User: The target is the DUF6877 domain-containing protein from Carnobacteriaceae, and the binder is an antibody Fv, VH plus VL, with each chain numbered sequentially.
Target: MSYEKEIVKALENVPNDIALPVLMDINMRITGWIAGGGNPNDDYIKQQVRYAKNIGQKYGQQKKPLTAGKQSQ
Starting binder: VH: QVQLVQSGAEVKKPGSSVKVSCKASGGSSIIILLGWVRQAPGQGLEWMGVILFIDGQADYPQRFQGRVTITADESTATAYMELRSLRSDDTAVYYCARDTPDDPPPYTLAYWGQGTLVTVSS VL: DIQMTQSPSSLSASVGDRVTITCRASDMVGPFLNWYQHKPGEAPKLLIYSASNLHTGVPSRFSGSGSGTDFTLTINNLQPEDFATYYCQQIFKIPLSFGGGTKVEIK

This is the structural model for those sequences.
């Protein structure tokens, strides 16, 4: 799975008012890293994935089948 | 709101160590990064190091030559900065600062402690 | 490591003046540049994040611009409470380097 897909998956249950700014920030960091000559496999990119997962853990809404609800995230 | 409260002022002798604490209180938010910054008299802000809560990894400027250790205790919501082998030019106000995962974006130091004066004199 | 060069190191200004402070990065940092205000006896305060976004509660007379490596903080209609030292900081890559500061003094 690409790091981009991992980031999106990590944030999928986070409310949009948190998730969208975080996605924009991460996308700009990754774009800048690669434009500056960095590689997609560098530790910098792995750090972006890890903090997306951390945000998902903290702010993620649990979308269990028992409390299912469609939401704008 | 998150508030950062630091330990009180300290007077130390050259060659000793100091450990400054930084306790978070108020609202609850995830930390991506917590850092320590100092300002000596007549000097600018100087980066002392950071802890990334993702991995618990700390990163320090080379100029401190391993004299600094930054740690965190999640059970007490407290971070620590220890500076060893103190010299008179380590006299400074020491600040902790941290980010938030949301507005402002990560790595932006939006929350600062009140500062801790450390005086190193014989 | 990315070095941040601020200029000028100090300046004198009067209330009502327009003040411009510059910050240059030794390598590309994109929009990942913050500005802080620091007064003696107080903690630093975040003014502007991501080059141009005004932090909550900061007066609109403060503005930031720039991208890549060259950044500017502008204070319009300088007020008595604006006499302070201002720092840029890049937040692109650890270590999160500060500029050397610009002291704004009353003329």
Whether an edit strengthens, weakens or preserves binding is judged by computation, and the structures are modelled too; nothing here is measured. With the starting design as the template, what does VH Ser29Thr + Ile30Thr do in CDR-H1?

Advisor: The modelled interface deteriorates, so the template stays as it is. Before the edits, VH Ser29 has no steady contact with the target and VH Ile30 only grazes target Tyr59. With both threonines in place, the model no longer settles on a reliable placement for the loop. Two residues that contribute so little give no clear reason for the drop, and the contacts don't supply one.

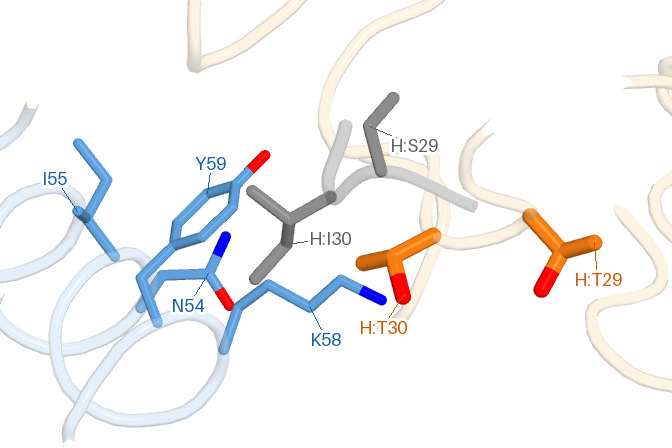
VH Ser29Thr + Ile30Thr laid onto the template's pose, with old side chains gray, new ones orange, and target Asn54, Ile55, Lys58 and Tyr59 blue. The close-ups each come from a single predicted structure, whose polar contacts are dashed; a bond that most other predictions lack is treated as absent in the text.

User: Moving to the light chain, what about VL Lys93Phe in CDR-L3?

Advisor: This edit is predicted to stabilize the complex, and it is carried forward into the template. VL Lys93 has no lasting contact with the target, whereas VL Phe93 lies against target Trp33. Its neighbor VL Phe92 also gains contact with target Arg29. The likely reason is that an aromatic side chain suits the aromatic surface of Trp33 better than a charged, flexible lysine does.

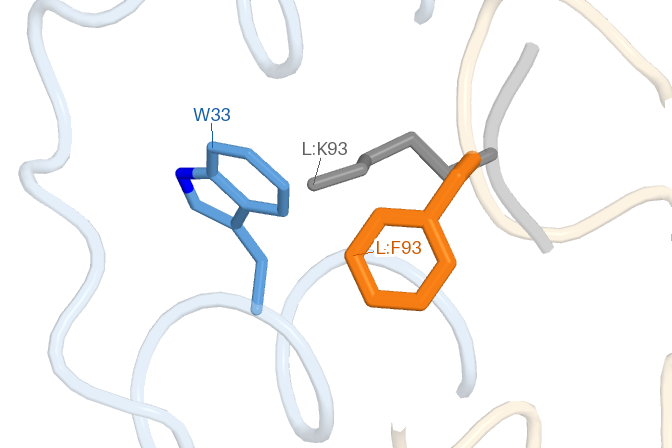
VL Lys93Phe beside target Trp33.

User: Now three acidic residues at once: VH Asp55Gln + Asp59Ser in CDR-H2, with Asp99Val in CDR-H3?

Advisor: Computed binding goes down sharply, and the template keeps all three aspartates. VH Asp55 forms a salt bridge with target Arg50, VH Asp59 lightly touches target Gln47 and Arg50, and VH Asp99 hydrogen-bonds to target Tyr51. In the variant none of these contacts can be placed with confidence. Removing negative charge near Arg50 probably hurts, since neither glutamine nor serine can form a salt bridge. The edits came together, though, so the damage can't be assigned to one of them.

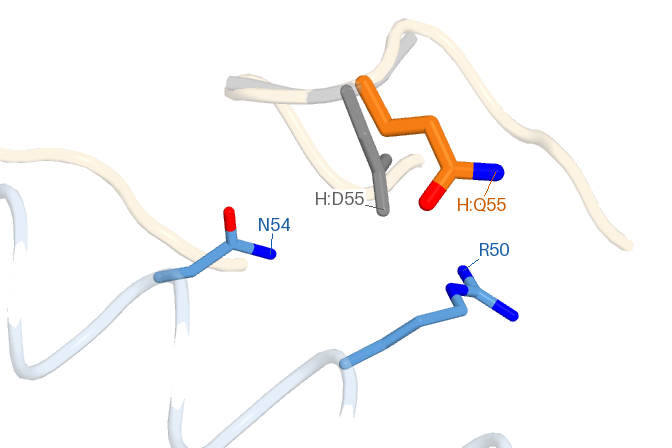
VH Asp55Gln laid onto the template's pose, with target Arg50 and Asn54.

User: What does VH Pro106Arg + VL Ile94Leu do, one edit in each CDR3?

Advisor: It outperforms the template in silico by a large margin, and both edits are carried forward. VH Pro106 packs against target Asp25 and Tyr51. VH Arg106 keeps those neighbors and adds a salt bridge with Asp25, a hydrogen bond to target Gln48, and backbone hydrogen bonds to Asp25 and Arg29. VL Ile94 merely brushes target Gln47, and VL Leu94 has no steady contact.

There are costs: the salt bridge from VH Asp55 to target Arg50 disappears, VL Pro31 no longer packs on target Met28, and the new arginine sits close to target Arg29, a like charge. The pairing with Asp25 plausibly outweighs them, although the two edits were not tested apart.

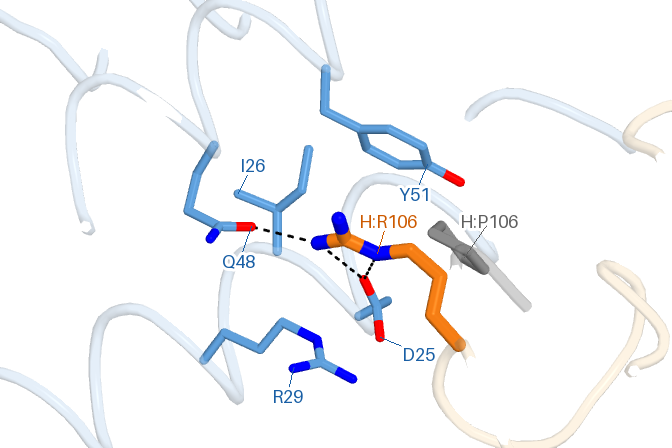
VH Pro106Arg with target Asp25, Ile26, Arg29, Gln48 and Tyr51.

User: And VH Asp102Val, also in CDR-H3?

Advisor: Computed binding is essentially unchanged, so the template stays. VH Asp102 just touches target Pro21, while VH Val102 packs on target Ile18 instead. A small hydrophobic side chain does suit an isoleucine, but this one contact appears to add little overall.

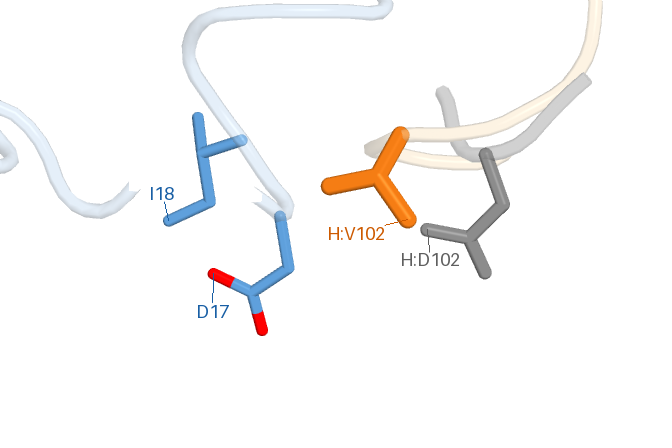
VH Asp102Val with target Asp17 and Ile18.

User: How about VH Ile30Asp + Ile54Thr + Pro101Asp, spread over the three heavy-chain CDRs?

Advisor: The variant is predicted to bind about as well as the template, which is kept. VH Ile30 packs on target Ile18 and Tyr59, but VH Asp30 only skims Lys58 and Tyr59. VH Thr54 gives up contact with target Ile55 and gains a hydrogen bond to Asn54. VH Asp101 hydrogen-bonds to target Tyr59, where VH Pro101 had little more than a touch on Pro21.

Elsewhere, VH Asp55 regains its salt bridge with target Arg50, while VH Arg106 loses its backbone hydrogen bond to Asp25. The likeliest reading is that gains in polar contact offset the losses.

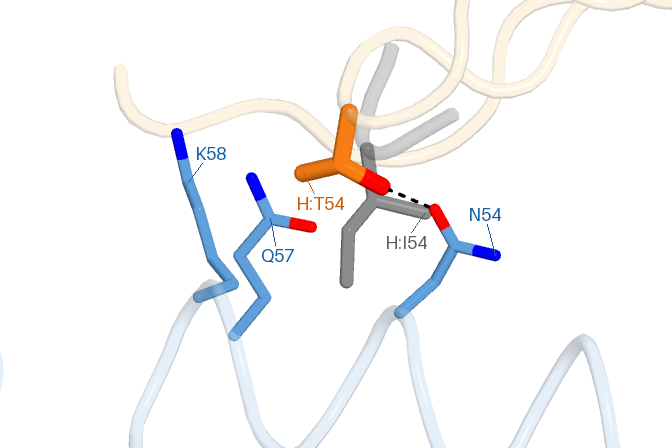
VH Ile54Thr with target Asn54, Gln57 and Lys58, the old binder laid onto the new pose.

User: What if VH Pro101Gly is combined with two light-chain edits, VL Phe32Arg in CDR-L1 and Phe92Asn in CDR-L3?

Advisor: This is computed to be strongly unfavorable, and the template is unchanged. VL Phe32 packs on target Met28 and Arg29. VL Phe92 packs on Arg29, Gly32, Trp33 and Tyr44, and its backbone hydrogen-bonds to Tyr44. VH Pro101 contributes only a faint contact with target Pro21. After the edits, the model has no dependable placement for any of the three.

Losing two aromatic side chains, one of them to an arginine facing target Arg29, is the probable cause, but the variant doesn't separate their effects.

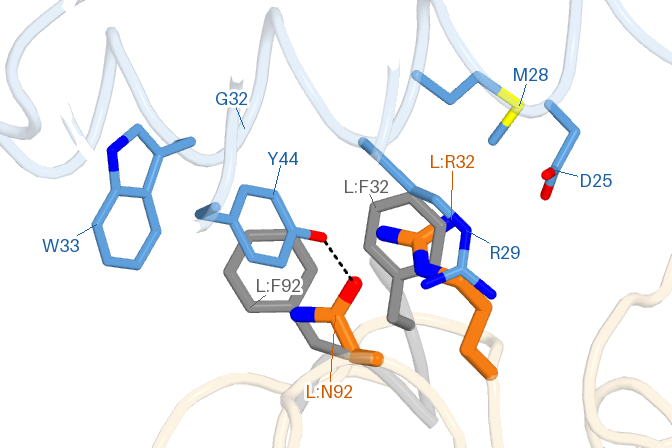
VL Phe32Arg + Phe92Asn with target Asp25, Met28, Arg29, Gly32, Trp33 and Tyr44.

User: Next, VH Arg106Pro + VL Ile91Asp?

Advisor: The pair is predicted to destabilize the complex severely, so both original residues stay. VH Pro106 packs on target Val22, Asp25 and Tyr51 but loses the arginine's salt bridge and hydrogen bonds. VL Asp91 retains the backbone hydrogen bond that Ile91 makes to target Arg29, and adds a salt bridge with that arginine.

The binder also shifts on the target. The new charge pair evidently doesn't compensate, and a likely reason is that proline leaves Asp25 without a positive partner.

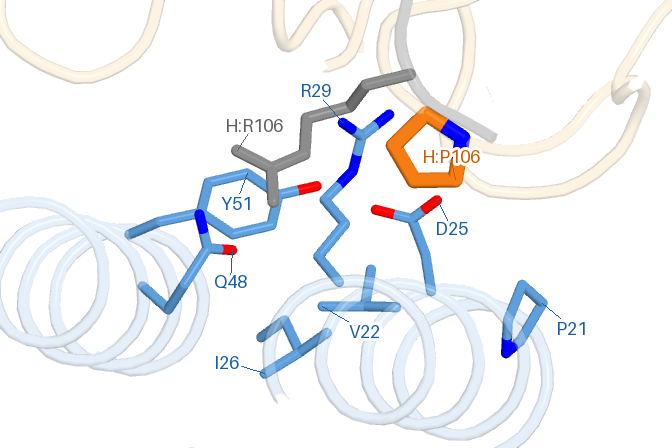
VH Arg106Pro with target Pro21, Val22, Asp25, Ile26, Arg29, Gln48 and Tyr51.

User: A subtle one: VH Tyr107Phe in CDR-H3?

Advisor: In silico it performs on a par with the template, which stays in place. Tyrosine and phenylalanine both pack on target Arg29 here. Since only the hydroxyl is removed, the aromatic ring is probably what matters in this contact.

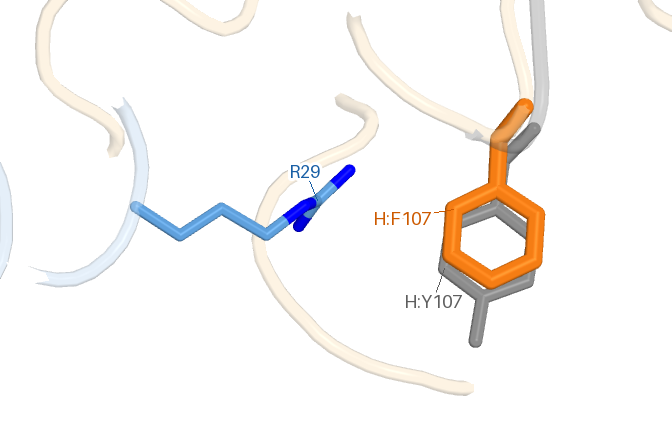
VH Tyr107Phe beside target Arg29.

User: And VH Pro101Ser by itself?

Advisor: The modelled interface neither improves nor deteriorates noticeably, and the template keeps proline. Either residue makes only marginal contact with target Pro21, so the side chain here seems to have little to gain or lose.

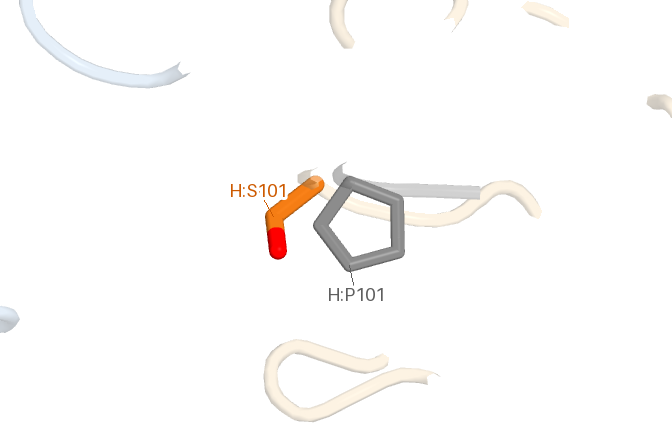
VH Pro101Ser, with no target residue close enough to be drawn.

User: What about VH Ile54Leu + Arg106Ile + VL Phe92Trp?

Advisor: It underperforms the template in silico, so none of the three is adopted. VH Leu54 still packs on target Asn54 and Lys58 but exchanges Ile55 for Gln57. VL Trp92 keeps the contacts of Phe92 and adds a backbone hydrogen bond to target Arg29. VH Ile106 still packs on Asp25, Arg29 and Tyr51, yet its salt bridge with Asp25 is gone, as is the hydrogen bond to Gln48.

The binder shifts as well. Loss of the positive charge opposite Asp25 is the most plausible reason, though the edits were made together.

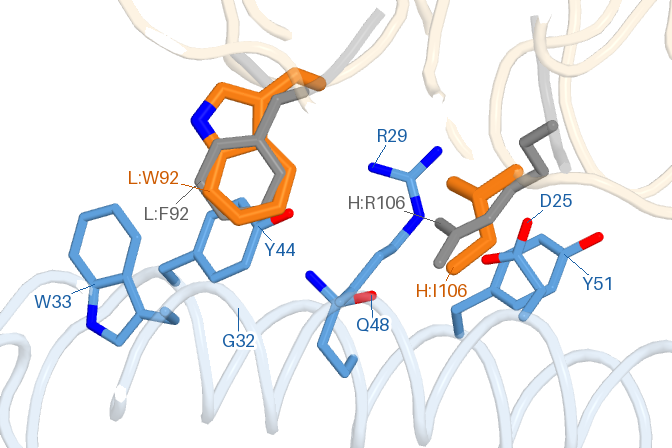
VH Arg106Ile + VL Phe92Trp with target Asp25, Arg29, Gly32, Trp33, Tyr44, Gln48 and Tyr51.

User: Then keep the positive charge: VH Asp55Ile + Arg106Lys?

Advisor: Computed binding goes down by a wide margin, and the template stands. In it, VH Asp55 hydrogen-bonds to target Asn54, and VH Arg106 has its full set of contacts around Asp25. The variant yields no trustworthy placement for either new residue.

Isoleucine removes a negative charge from a site near target Arg50, which may contribute. Whether lysine could stand in for arginine at 106 remains open, because it was not tried alone.

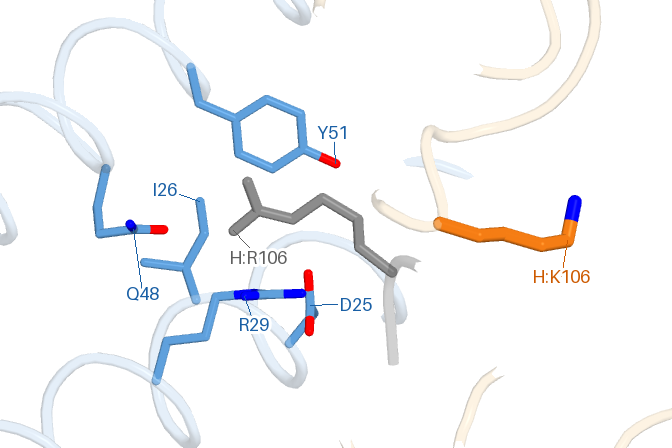
VH Arg106Lys with target Asp25, Ile26, Arg29, Gln48 and Tyr51.

User: How does VH Ile30Val + Asp102Gly do?

Advisor: Predicted binding holds level, and the template is retained. VH Val30 still packs on target Tyr59 but loses Ile18, as expected of a shorter side chain. VH Gly102, like Asp102, barely meets target Pro21. Neither position looks demanding here.

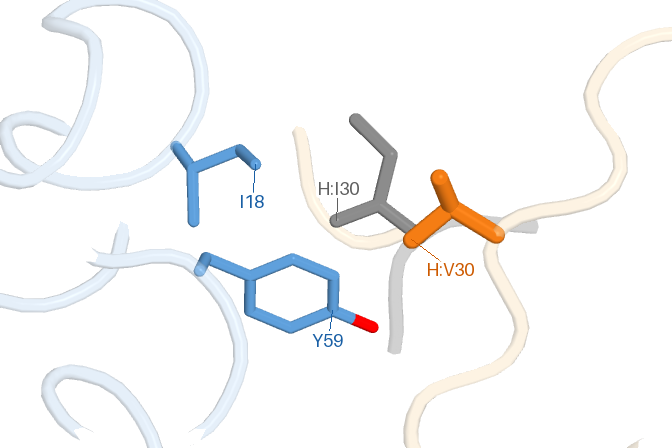
VH Ile30Val with target Ile18 and Tyr59.

User: And VH Ile30Asn + Arg106Pro + VL Ile91Tyr?

Advisor: The variant is computed to be highly unfavorable, leaving the template as it was. VH Asn30 packs on target Tyr59 and forms a backbone hydrogen bond to it, and VL Tyr91 keeps the backbone hydrogen bond to Arg29. VH Pro106, however, again packs on Val22, Asp25 and Tyr51 without the arginine's salt bridge.

The binder shifts, and new contacts in CDR-H1 don't rescue it. The missing charge opposite Asp25 is again a reasonable suspect, but not an isolated one.

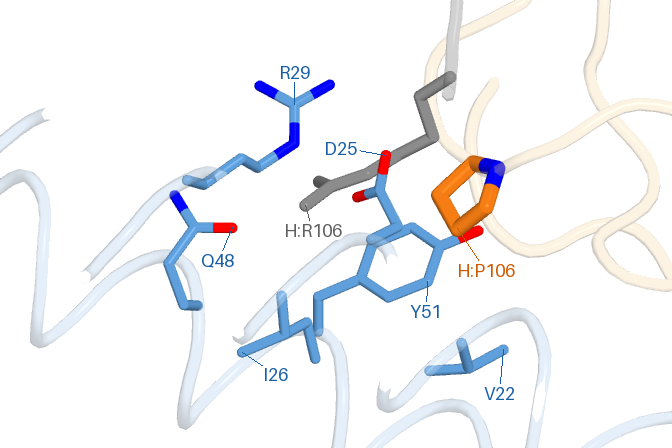
VH Arg106Pro with target Val22, Asp25, Ile26, Arg29, Gln48 and Tyr51.

User: What happens with VH Ile30Asp + Asp103Pro + Pro105Arg?

Advisor: The modelled interface improves, and all three edits enter the template. VH Asp30 packs on target Lys58 and Tyr59, replacing the isoleucine's contact with Ile18 and Tyr59. VH Pro103 packs on Ile18 and Pro21, where Asp103 had no steady contact. VH Arg105 has none either, and Pro105 had only light ones.

As the binder shifts, the backbone of VH Ser29 gains a hydrogen bond to Lys58, while VH Arg106 gives up its backbone hydrogen bond to Asp25. A nonpolar proline against Ile18 and Pro21, and a negative charge near Lys58, both make chemical sense; their shares of the gain are unknown.

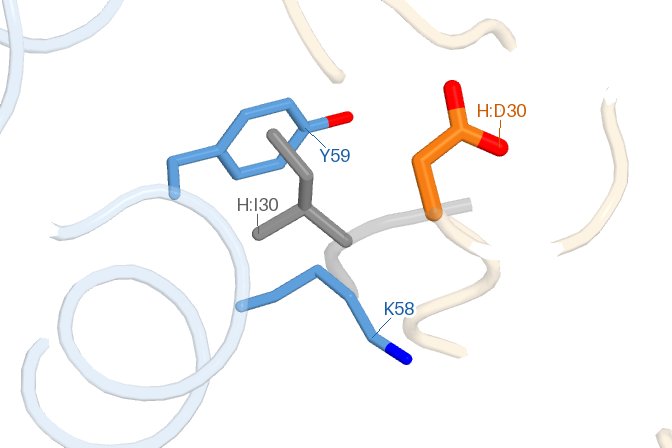
VH Ile30Asp with target Lys58 and Tyr59, the old binder laid onto the new pose.

User: Would a longer acid do as well: VH Asp30Glu?

Advisor: It is predicted to match the template, so aspartate stays. VH Glu30 touches target Lys58 and Tyr59 more lightly than Asp30 does, and the backbone hydrogen bond from VH Ser29 to Lys58 is lost. The charge is the same, which may be why the extra length matters so little.

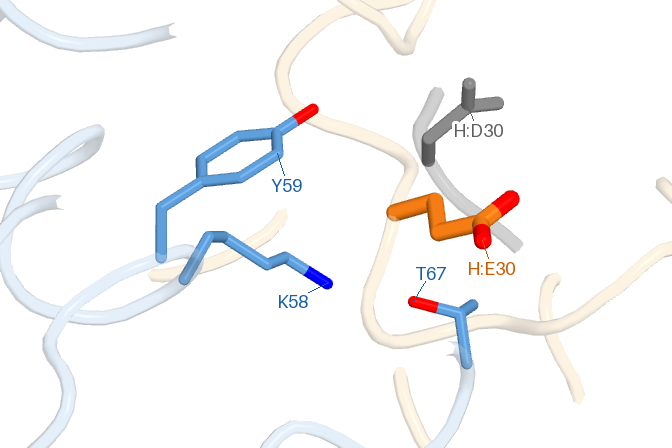
VH Asp30Glu with target Lys58, Tyr59 and Thr67.

User: So which design comes out best, and what does this target want from a binder?

Advisor: The best is the template carrying VH Ile30Asp, Asp103Pro, Pro105Arg and Pro106Arg with VL Lys93Phe and Ile94Leu. It is predicted to bind far better than the starting design.
Final binder: VH: QVQLVQSGAEVKKPGSSVKVSCKASGGSSDIILLGWVRQAPGQGLEWMGVILFIDGQADYPQRFQGRVTITADESTATAYMELRSLRSDDTAVYYCARDTPDPPRRYTLAYWGQGTLVTVSS VL: DIQMTQSPSSLSASVGDRVTITCRASDMVGPFLNWYQHKPGEAPKLLIYSASNLHTGVPSRFSGSGSGTDFTLTINNLQPEDFATYYCQQIFFLPLSFGGGTKVEIK

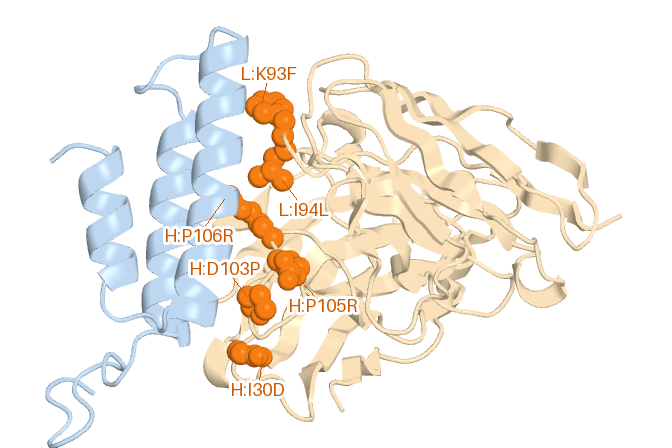
The whole complex, target pale blue and binder pale orange, with side chains that differ from the start shown as orange spheres.

The predictions favor arginine at VH 106, where it pairs with target Asp25. Every variant that replaces it does worse, though always alongside other edits. They also favor aromatic side chains in the light chain: Phe93 against target Trp33 is the one gain traced to a single edit, while Phe32 and Phe92 cover Met28, Arg29, Trp33 and Tyr44. Tryptophan at 92 keeps those contacts, but its own effect is unresolved.

VH Asp55 is best kept acidic, facing target Arg50; both variants that neutralize it fall far behind, again in combination. Proline at VH 103 suits the nonpolar patch of Ile18 and Pro21, with the same reservation. VH 30 accepts aspartate or glutamate near Lys58, and VH 107 accepts either tyrosine or phenylalanine. VH 101 and 102 tolerate several changes and offer little leverage.

What to avoid is removing the charges that face Asp25 and Arg50, stripping the aromatic residues from the light chain, or placing a positive charge near Arg29 without an acidic partner such as Asp25 to offset it.